User: How can a nanobody grip a largely helical surface where hydrophobic side chains lie among acidic and basic ones? The target is 8-oxo-dGTP diphosphatase.

Target sequence: MKRVHIVAGIIFNPEKKQIYITKRPDHAHKGGFWEFPGGKVEKNESAVDAIERELFEEIGIHDLRSEVFQHFDFDYSDKALSFDFFVVHSFIGTPFCKEGQQGRWVNVENLADYSFPEANIPVVKSVMKHFYFEK

Starting nanobody: QVQLQESGGGLVQPGGSLRLSCAASGRISNIGSMSWFRQAPGKEREFVAVAYGNRGILFYADSVQGRFTVSRDDAKNTVYLQMNSLKPEDTAVYYCAIRPPGGPPSEATYWGQGTQVTVSA

Predicted complex (target, then binder):
Amino acid sequence: MKRVHIVAGIIFNPEKKQIYITKRPDHAHKGGFWEFPGGKVEKNESAVDAIERELFEEIGIHDLRSEVFQHFDFDYSDKALSFDFFVVHSFIGTPFCKEGQQGRWVNVENLADYSFPEANIPVVKSVMKHFYFEK
Amino acid sequence: QVQLQESGGGLVQPGGSLRLSCAASGRISNIGSMSWFRQAPGKEREFVAVAYGNRGILFYADSVQGRFTVSRDDAKNTVYLQMNSLKPEDTAVYYCAIRPPGGPPSEATYWGQGTQVTVSA
Repeated sequence: MKRVHIVAGIIFNPEKKQIYITKRPDHAHKGGFWEFPGGKVEKNESAVDAIERELFEEIGIHDLRSEVFQHFDFDYSDKALSFDFFVVHSFIGTPFCKEGQQGRWVNVENLADYSFPEANIPVVKSVMKHFYFEK
Repeated sequence: QVQLQESGGGLVQPGGSLRLSCAASGRISNIGSMSWFRQAPGKEREFVAVAYGNRGILFYADSVQGRFTVSRDDAKNTVYLQMNSLKPEDTAVYYCAIRPPGGPPSEATYWGQGTQVTVSA
């Protein structure tokens, strides 16, 4: 079974107090959950190129200054995933959802008030710990 | 209005345990986080622990990590603090606080009246 490589962005506003998250429409796969925007790494594409492409396509931002924050694997019963979560410190553009999703800036300390898929709970905890509770 | 009632404080010997409870009542439609803070005489109020409603996400101050456990019962709008291996430096008034989910900075945090915990030989 091939492992699907996913990249996702933990996107900070300039003040580094808020993170941009998106919610898929209820009828879509994983509908109703909030998530960090991102997508699959394609053939012959680096993770860095993938996050730049995905965030431009989904929410219209580009020229990212980012770094890998956390990597982990997650196995569902029907597929195997590998995640690279990037912290995006700065970018050009104003995030807006191009594909019918909801988008929202949320305070780091409020991140856990939102429902995330099980696979994302560890990164939610790590982000809140590192950027709010450990400062 | 929301009102918070702490209970379970008292006097205990070093190494002992206490369990604090805080029940929220009033007009409660949505609770984001439920927290414990403490204030020792002559000191600023400090964070102890917080429980979020989402999948048991919990955080602790370094000074209590591994000794204290926070939990919540959403059906009763109650947060608990199990305090084990208590030390004299844990002596303080312990306050319960709740904060609505996702609110702007101006949204009120509700505070309890506090319950005294004293750890002495």

Expert: It has to cover the nonpolar groups while giving partners to any polar groups it takes out of water. All structures and binding outcomes here are computed predictions, not measurements. Numbering is sequential along each chain, with no antibody scheme.

User: Round 1 makes the binder replacements Tyr52Trp/Arg99Tyr. What happens?

Expert: The variant ranks far lower than the start. Originally, Tyr52 in CDR2 hydrogen-bonds to the backbone of target Glu109 and rests against target Ala112, Met128 and Phe133, while Arg99 in CDR3 hydrogen-bonds to target Asn110. The variant has no reliable placement, and neither replacement can be blamed alone.

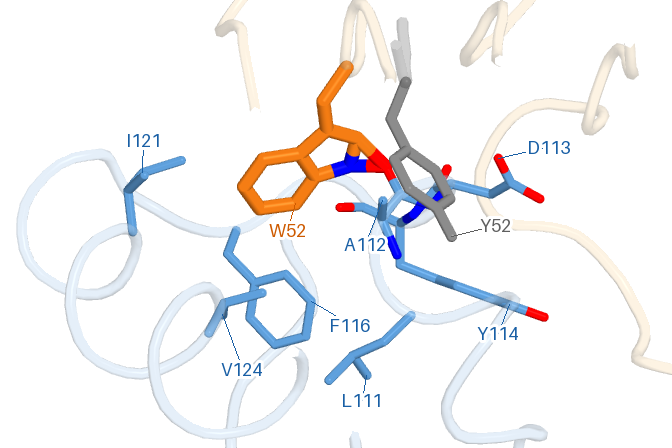
Tyr52Trp is shown with the old side chain gray, the new one orange, and target residues including Ala112, Asp113 and Ile121 blue. In every panel, a dashed line is a polar contact in that particular model; only those that persist from model to model count as bonds in the text.

User: What about Gly32Pro/Tyr52Val?

Expert: It is predicted to bind far more weakly. Gly32 in CDR1 only grazes target Asp113. Proline restricts the backbone, and valine lacks tyrosine's reach and hydroxyl, so either may contribute, but the new contacts are uncertain.

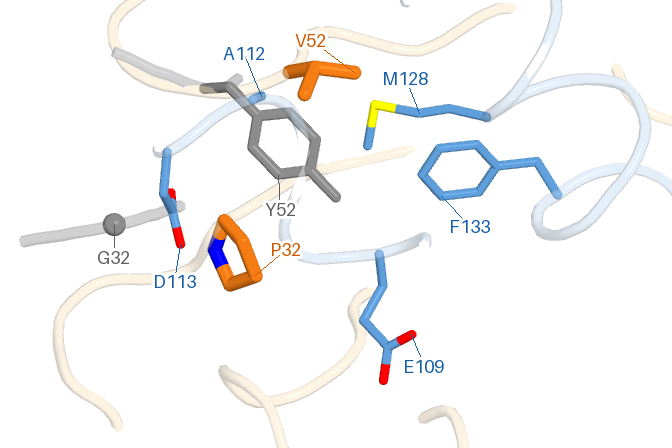
Gly32Pro/Tyr52Val is shown with target Glu109, Asp113, Met128 and Phe133.

User: And Gly32Arg/Ile57Thr?

Expert: This pair is far inferior by the score, with no dependable pose. Ile57 in CDR2 lies against target Ala112, Ile121 and Lys125. The smaller, polar threonine may cover them poorly, or arginine may not fit where glycine sits.

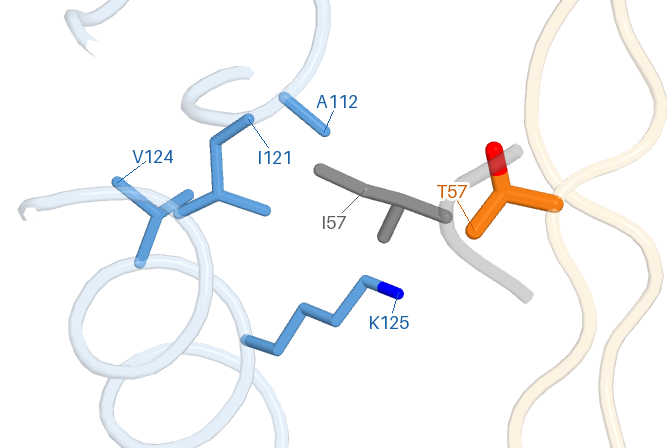
Ile57Thr is shown with target Ala112, Ile121, Val124 and Lys125.

User: How does round 4, Gly56Glu/Gly103Ser, fare?

Expert: It is predicted to bind more tightly and becomes the best design so far. Gly56 in CDR2 has no lasting contact, whereas Glu56 hydrogen-bonds through its backbone to target Lys125. In CDR3, position 103 brushes target Asn110 both before and after. The new bond may help, although binder Asn54 loses its own to the backbone of target Tyr114.

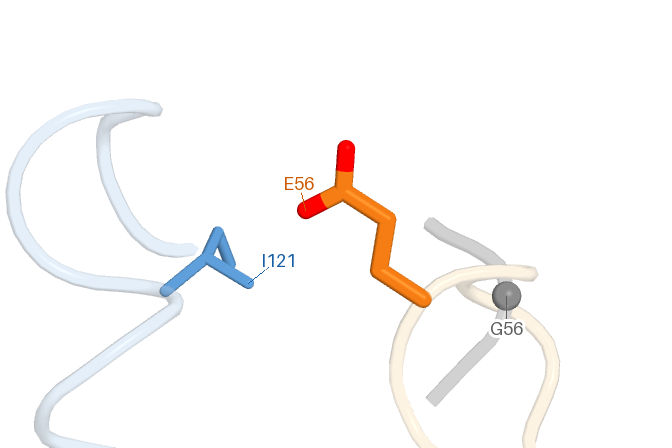
Gly56Glu is shown with target Ile121.

User: From there, what does Arg99His/Ser103Asn do?

Expert: It ranks lower. By now binder Arg99 has a salt bridge to target Asp113 as well as its bond to Asn110, and the shorter, mostly neutral histidine keeps neither. Binder Gly102 also loses a backbone hydrogen bond to Asp113. Position 103 merely trades a faint contact with target Asn110 for one with Tyr114, so losing arginine is the likelier cause.

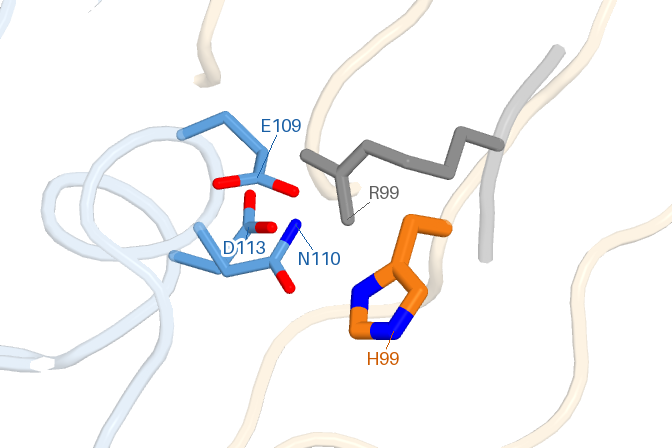
Arg99His is shown with target Glu109, Asn110 and Asp113.

User: What comes of Tyr52Phe/Glu56Gly?

Expert: The change is computed to be strongly unfavorable. Binder Phe52 touches target Ala112, Asp113 and Met128, but leaves Phe133 and has no hydroxyl for the Glu109 backbone. Binder Gly56 gives up the bond to target Lys125. A new bond from binder Arg55 to the backbone of target Phe116 apparently cannot compensate.

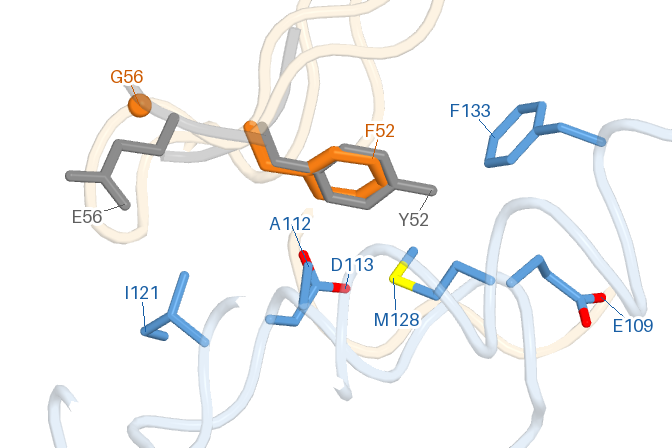
Tyr52Phe/Glu56Gly is shown with target Glu109, Ala112, Met128 and Phe133.

User: And Asn54Gly/Ser103Lys?

Expert: The ranking is essentially unchanged, and the pair is not kept. Position 54 in CDR2 loses a marginal contact with target Ile121, and binder Ile57 stops packing there too. Binder Lys103 skims target Asn110 as serine does. Both replaced side chains appear peripheral at this stage.

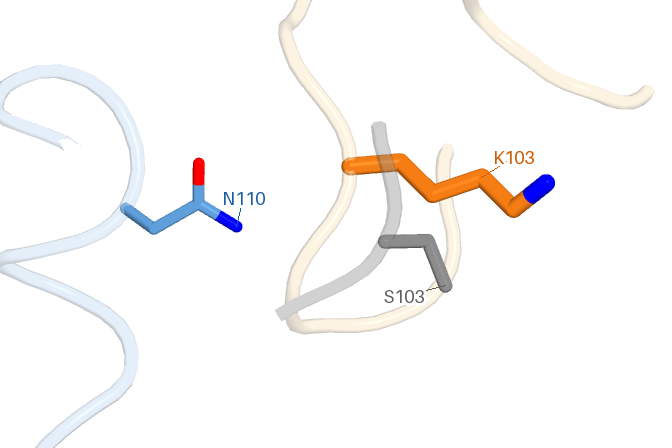
Ser103Lys is shown with target Asn110.

User: Round 8 is Tyr52Phe/Phe59Ala. What is predicted?

Expert: It is predicted to bind much more weakly, and cannot be placed reliably. Phe59 in CDR2 spans target Lys125, Met128, Lys129 and Phe133, where an aromatic ring suits both the hydrophobic residues and the lysines' hydrocarbon stems. Removing that ring together with the Tyr52 hydroxyl plausibly undermines the core of the interface.

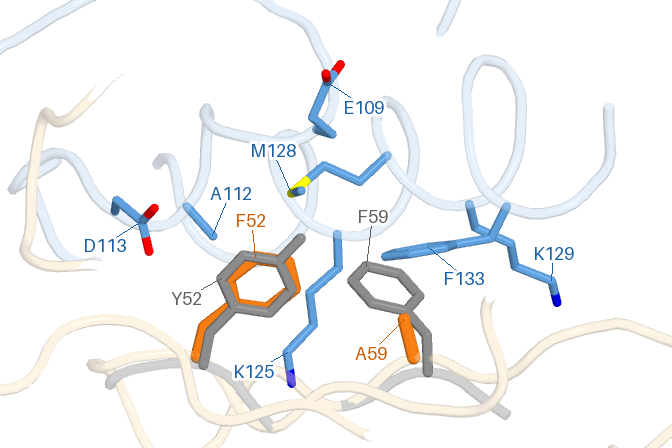
Tyr52Phe/Phe59Ala is shown with target Glu109, Lys125, Met128, Lys129 and Phe133.

User: What about Tyr52Leu/Leu58Glu/Gly102Thr?

Expert: It ranks far lower, and the nanobody shifts. Binder Leu52 keeps target Ala112 and Met128 but loses Glu109 and Phe133. Position 58 in CDR2 still only grazes target Lys125, while Thr102 in CDR3 retains the backbone bond to target Asp113 and adds packing against Asn110, Asp113 and Tyr114.

Binder Tyr60 and Asp62 gain polar contacts with target Lys129, and binder Arg99 meets target Glu109, but binder Glu56, Ile57 and Pro101 each lose a contact. The gains seem not to repay disturbing the original fit.

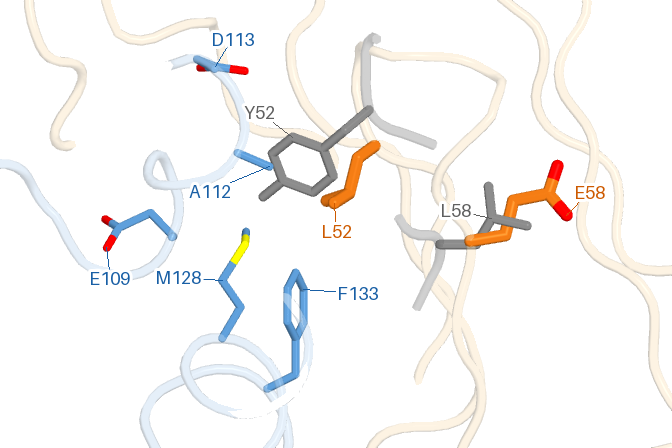
Tyr52Leu/Leu58Glu is shown with target Glu109, Ala112, Met128 and Phe133.

User: How does Glu56Ala/Phe59Trp compare?

Expert: By the score it is far inferior. No trustworthy pose shows what becomes of binder Glu56's bond to target Lys125, or of the packing around binder Phe59. Tryptophan may be too bulky there, though it is not tested alone.

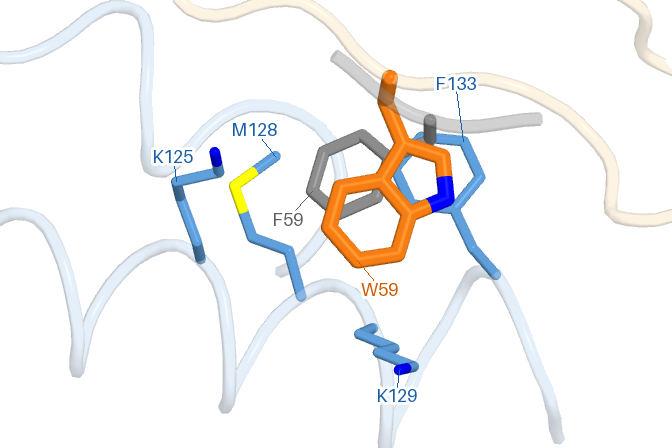
Phe59Trp is shown with target Lys125, Met128, Lys129 and Phe133.

User: And Pro100Arg/Pro104Arg?

Expert: This ranks higher, and both CDR3 replacements carry forward. Neither proline has a steady target contact, nor does the new Arg100, while binder Arg104 lightly touches target Asn107, Glu109 and Asn110. Nearby, the backbone of binder Ser103 now bonds to target Asn110, and binder Pro105 settles against target Glu109. Removing the prolines may let the loop fit better, and positive charge may suit this acidic patch.

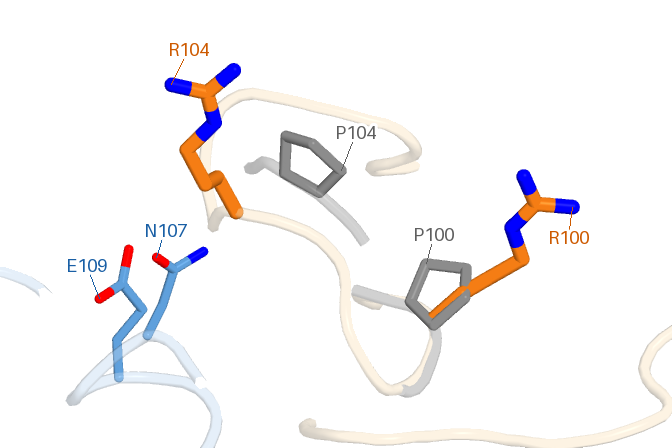
Pro100Arg/Pro104Arg is shown with target Asn107 and Glu109.

User: What does round 12, Tyr52His/Phe59Leu, give?

Expert: It is computed to be highly unfavorable, with no convincing bound arrangement. Both original rings rest on target Met128 and Phe133. The smaller replacements probably cover them less well, and histidine may fall short of the target's Glu109 backbone.

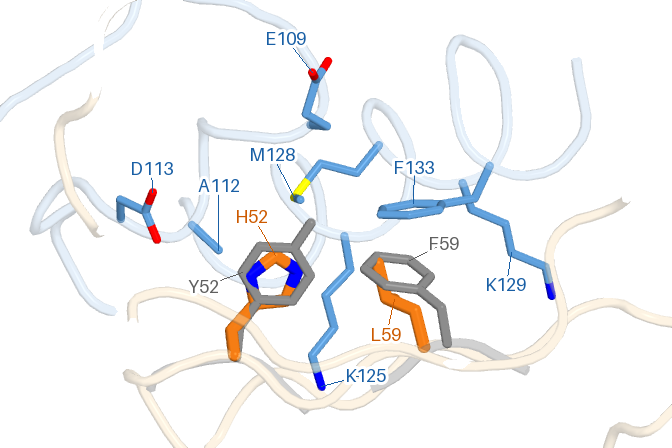
Tyr52His/Phe59Leu is shown with target Glu109, Met128, Lys129 and Phe133.

User: What about Gly102Arg/Pro105Ser?

Expert: Weaker binding is predicted. The backbone of binder Gly102 now bonds to target Asn110 and Asp113. Arginine loses both bonds and lies near the target's own Arg104, where like charges probably repel. Binder Ser105 loses proline's contact with target Glu109, and the bond from binder Ser103 to target Asn110 also goes.

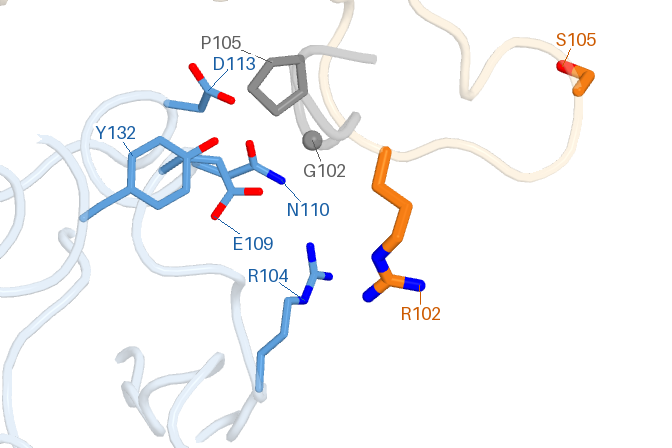
Gly102Arg/Pro105Ser is shown with target Arg104, Glu109, Asn110 and Asp113.

User: And Gly32Arg/Glu56Tyr/Ser103Ala?

Expert: That variant ranks far lower. Beforehand, binder Gly32 lies near target Asp113, and the backbones of binder Glu56 and Ser103 bond to target Lys125 and Asn110. Afterward the pose is too uncertain for contacts to explain the result, as with the earlier Gly32Arg variant.

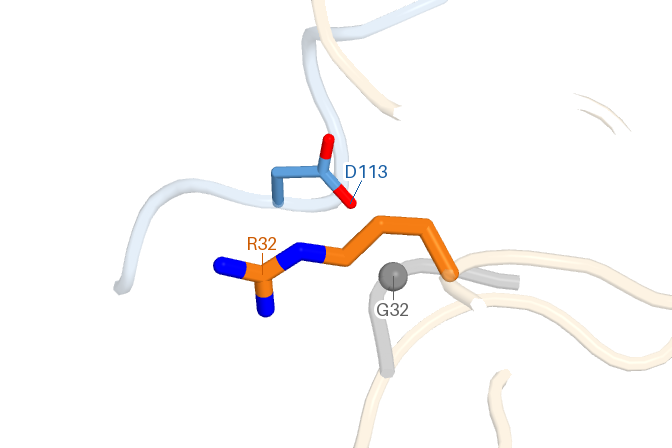
Gly32Arg is shown with target Asp113.

User: How does Leu58Thr/Pro101Arg/Pro105Val fare?

Expert: It is superior by the score and becomes the best design so far. Arg101 in CDR3 keeps proline's packing against target Asp113 and adds a hydrogen bond to that residue's backbone. Binder Thr58 brushes target Lys125 as leucine does, and binder Val105 trades packing on target Glu109 for light contact with Glu109 and Tyr132. Binder Gly102 loses its bond to target Asn110. Arg101 is a plausible source of the gain, but no variant isolates it.

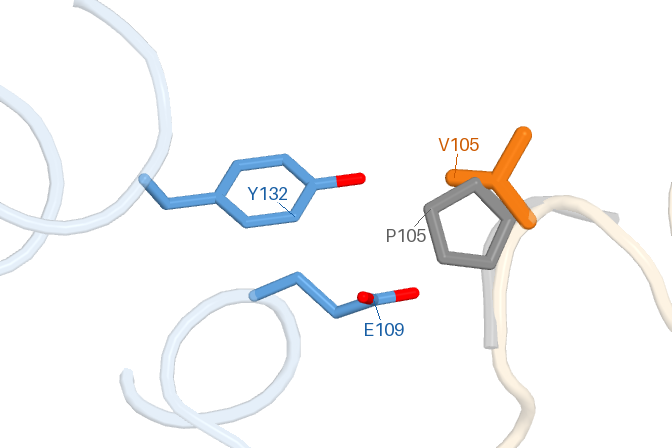
Pro105Val is shown with target Glu109 and Tyr132.

User: What happens with Tyr52Ile/Gly102Leu?

Expert: It is predicted to bind far more weakly, and its placement is unreliable. Isoleucine cannot reproduce tyrosine's hydrogen bond to target Glu109, and leucine may distort the loop where glycine's backbone meets target Asp113.

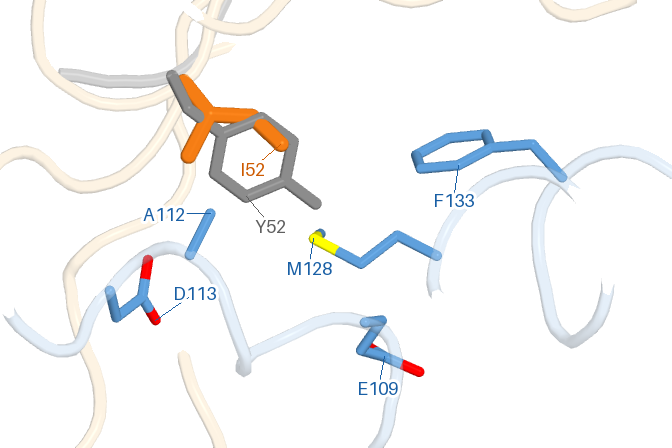
Tyr52Ile is laid onto the earlier design's pose, with target Glu109, Ala112, Met128 and Phe133.

User: And Gly32Ser/Glu56Ala/Arg101Lys?

Expert: The combination is computed to be unfavorable. Binder Ser32 gains a hydrogen bond to target Asp113, while binder Lys101 still packs there but loses arginine's bond to its backbone. Binder Ala56 keeps the backbone bond to target Lys125, so that bond does not require glutamate. Losing arginine's bond or glutamate's charge may outweigh the gain.

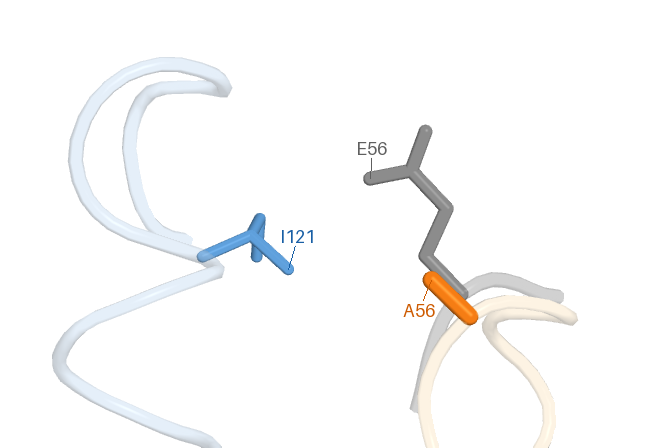
Glu56Ala is shown with target Ile121.

User: Which design is best overall?

Expert: The round 15 design, carrying Gly56Glu/Leu58Thr/Pro100Arg/Pro101Arg/Gly103Ser/Pro104Arg/Pro105Val. It ranks far higher than the start, and its interface is predicted with confidence.

Final sequence: QVQLQESGGGLVQPGGSLRLSCAASGRISNIGSMSWFRQAPGKEREFVAVAYGNREITFYADSVQGRFTVSRDDAKNTVYLQMNSLKPEDTAVYYCAIRRRGSRVSEATYWGQGTQVTVSA

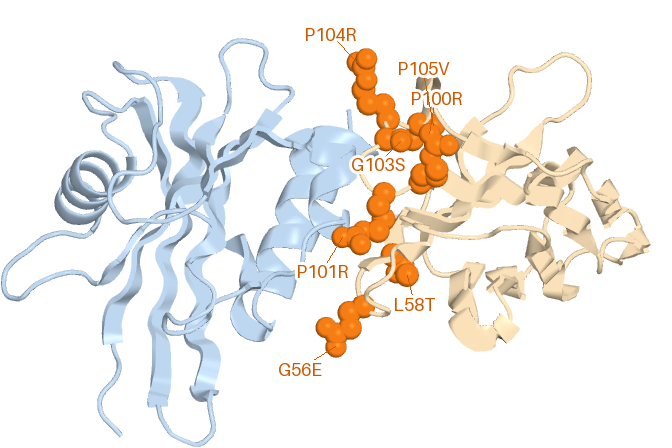
The whole final complex is shown with the target pale blue, the binder pale orange, and side chains that differ from the start as orange spheres.

User: So what does this target want from a binder?

Expert: The predictions favor a hydrophobic core with polar contacts around it. Binder Tyr52 and Phe59 cover target Met128 and Phe133, with the tyrosine hydroxyl reaching the target's Glu109 backbone. Framework Phe47 and CDR2 Val50 also meet target Phe133, binder Ile57 covers target Ala112 and Ile121, and the backbone of binder Glu56 bonds to target Lys125.

In CDR3 they favor arginines at 99 and 101 for target Asp113, and at 104 against target Asn107 and Glu109. Small Gly102 and Ser103 supply backbone bonds to target Asp113 and Asn110.

They argue against replacing binder Tyr52, Phe59 or Arg99, putting arginine or proline at binder position 32, or placing positive charge at 102, close to target Arg104. Because every round combines replacements, these preferences for single positions remain inferences.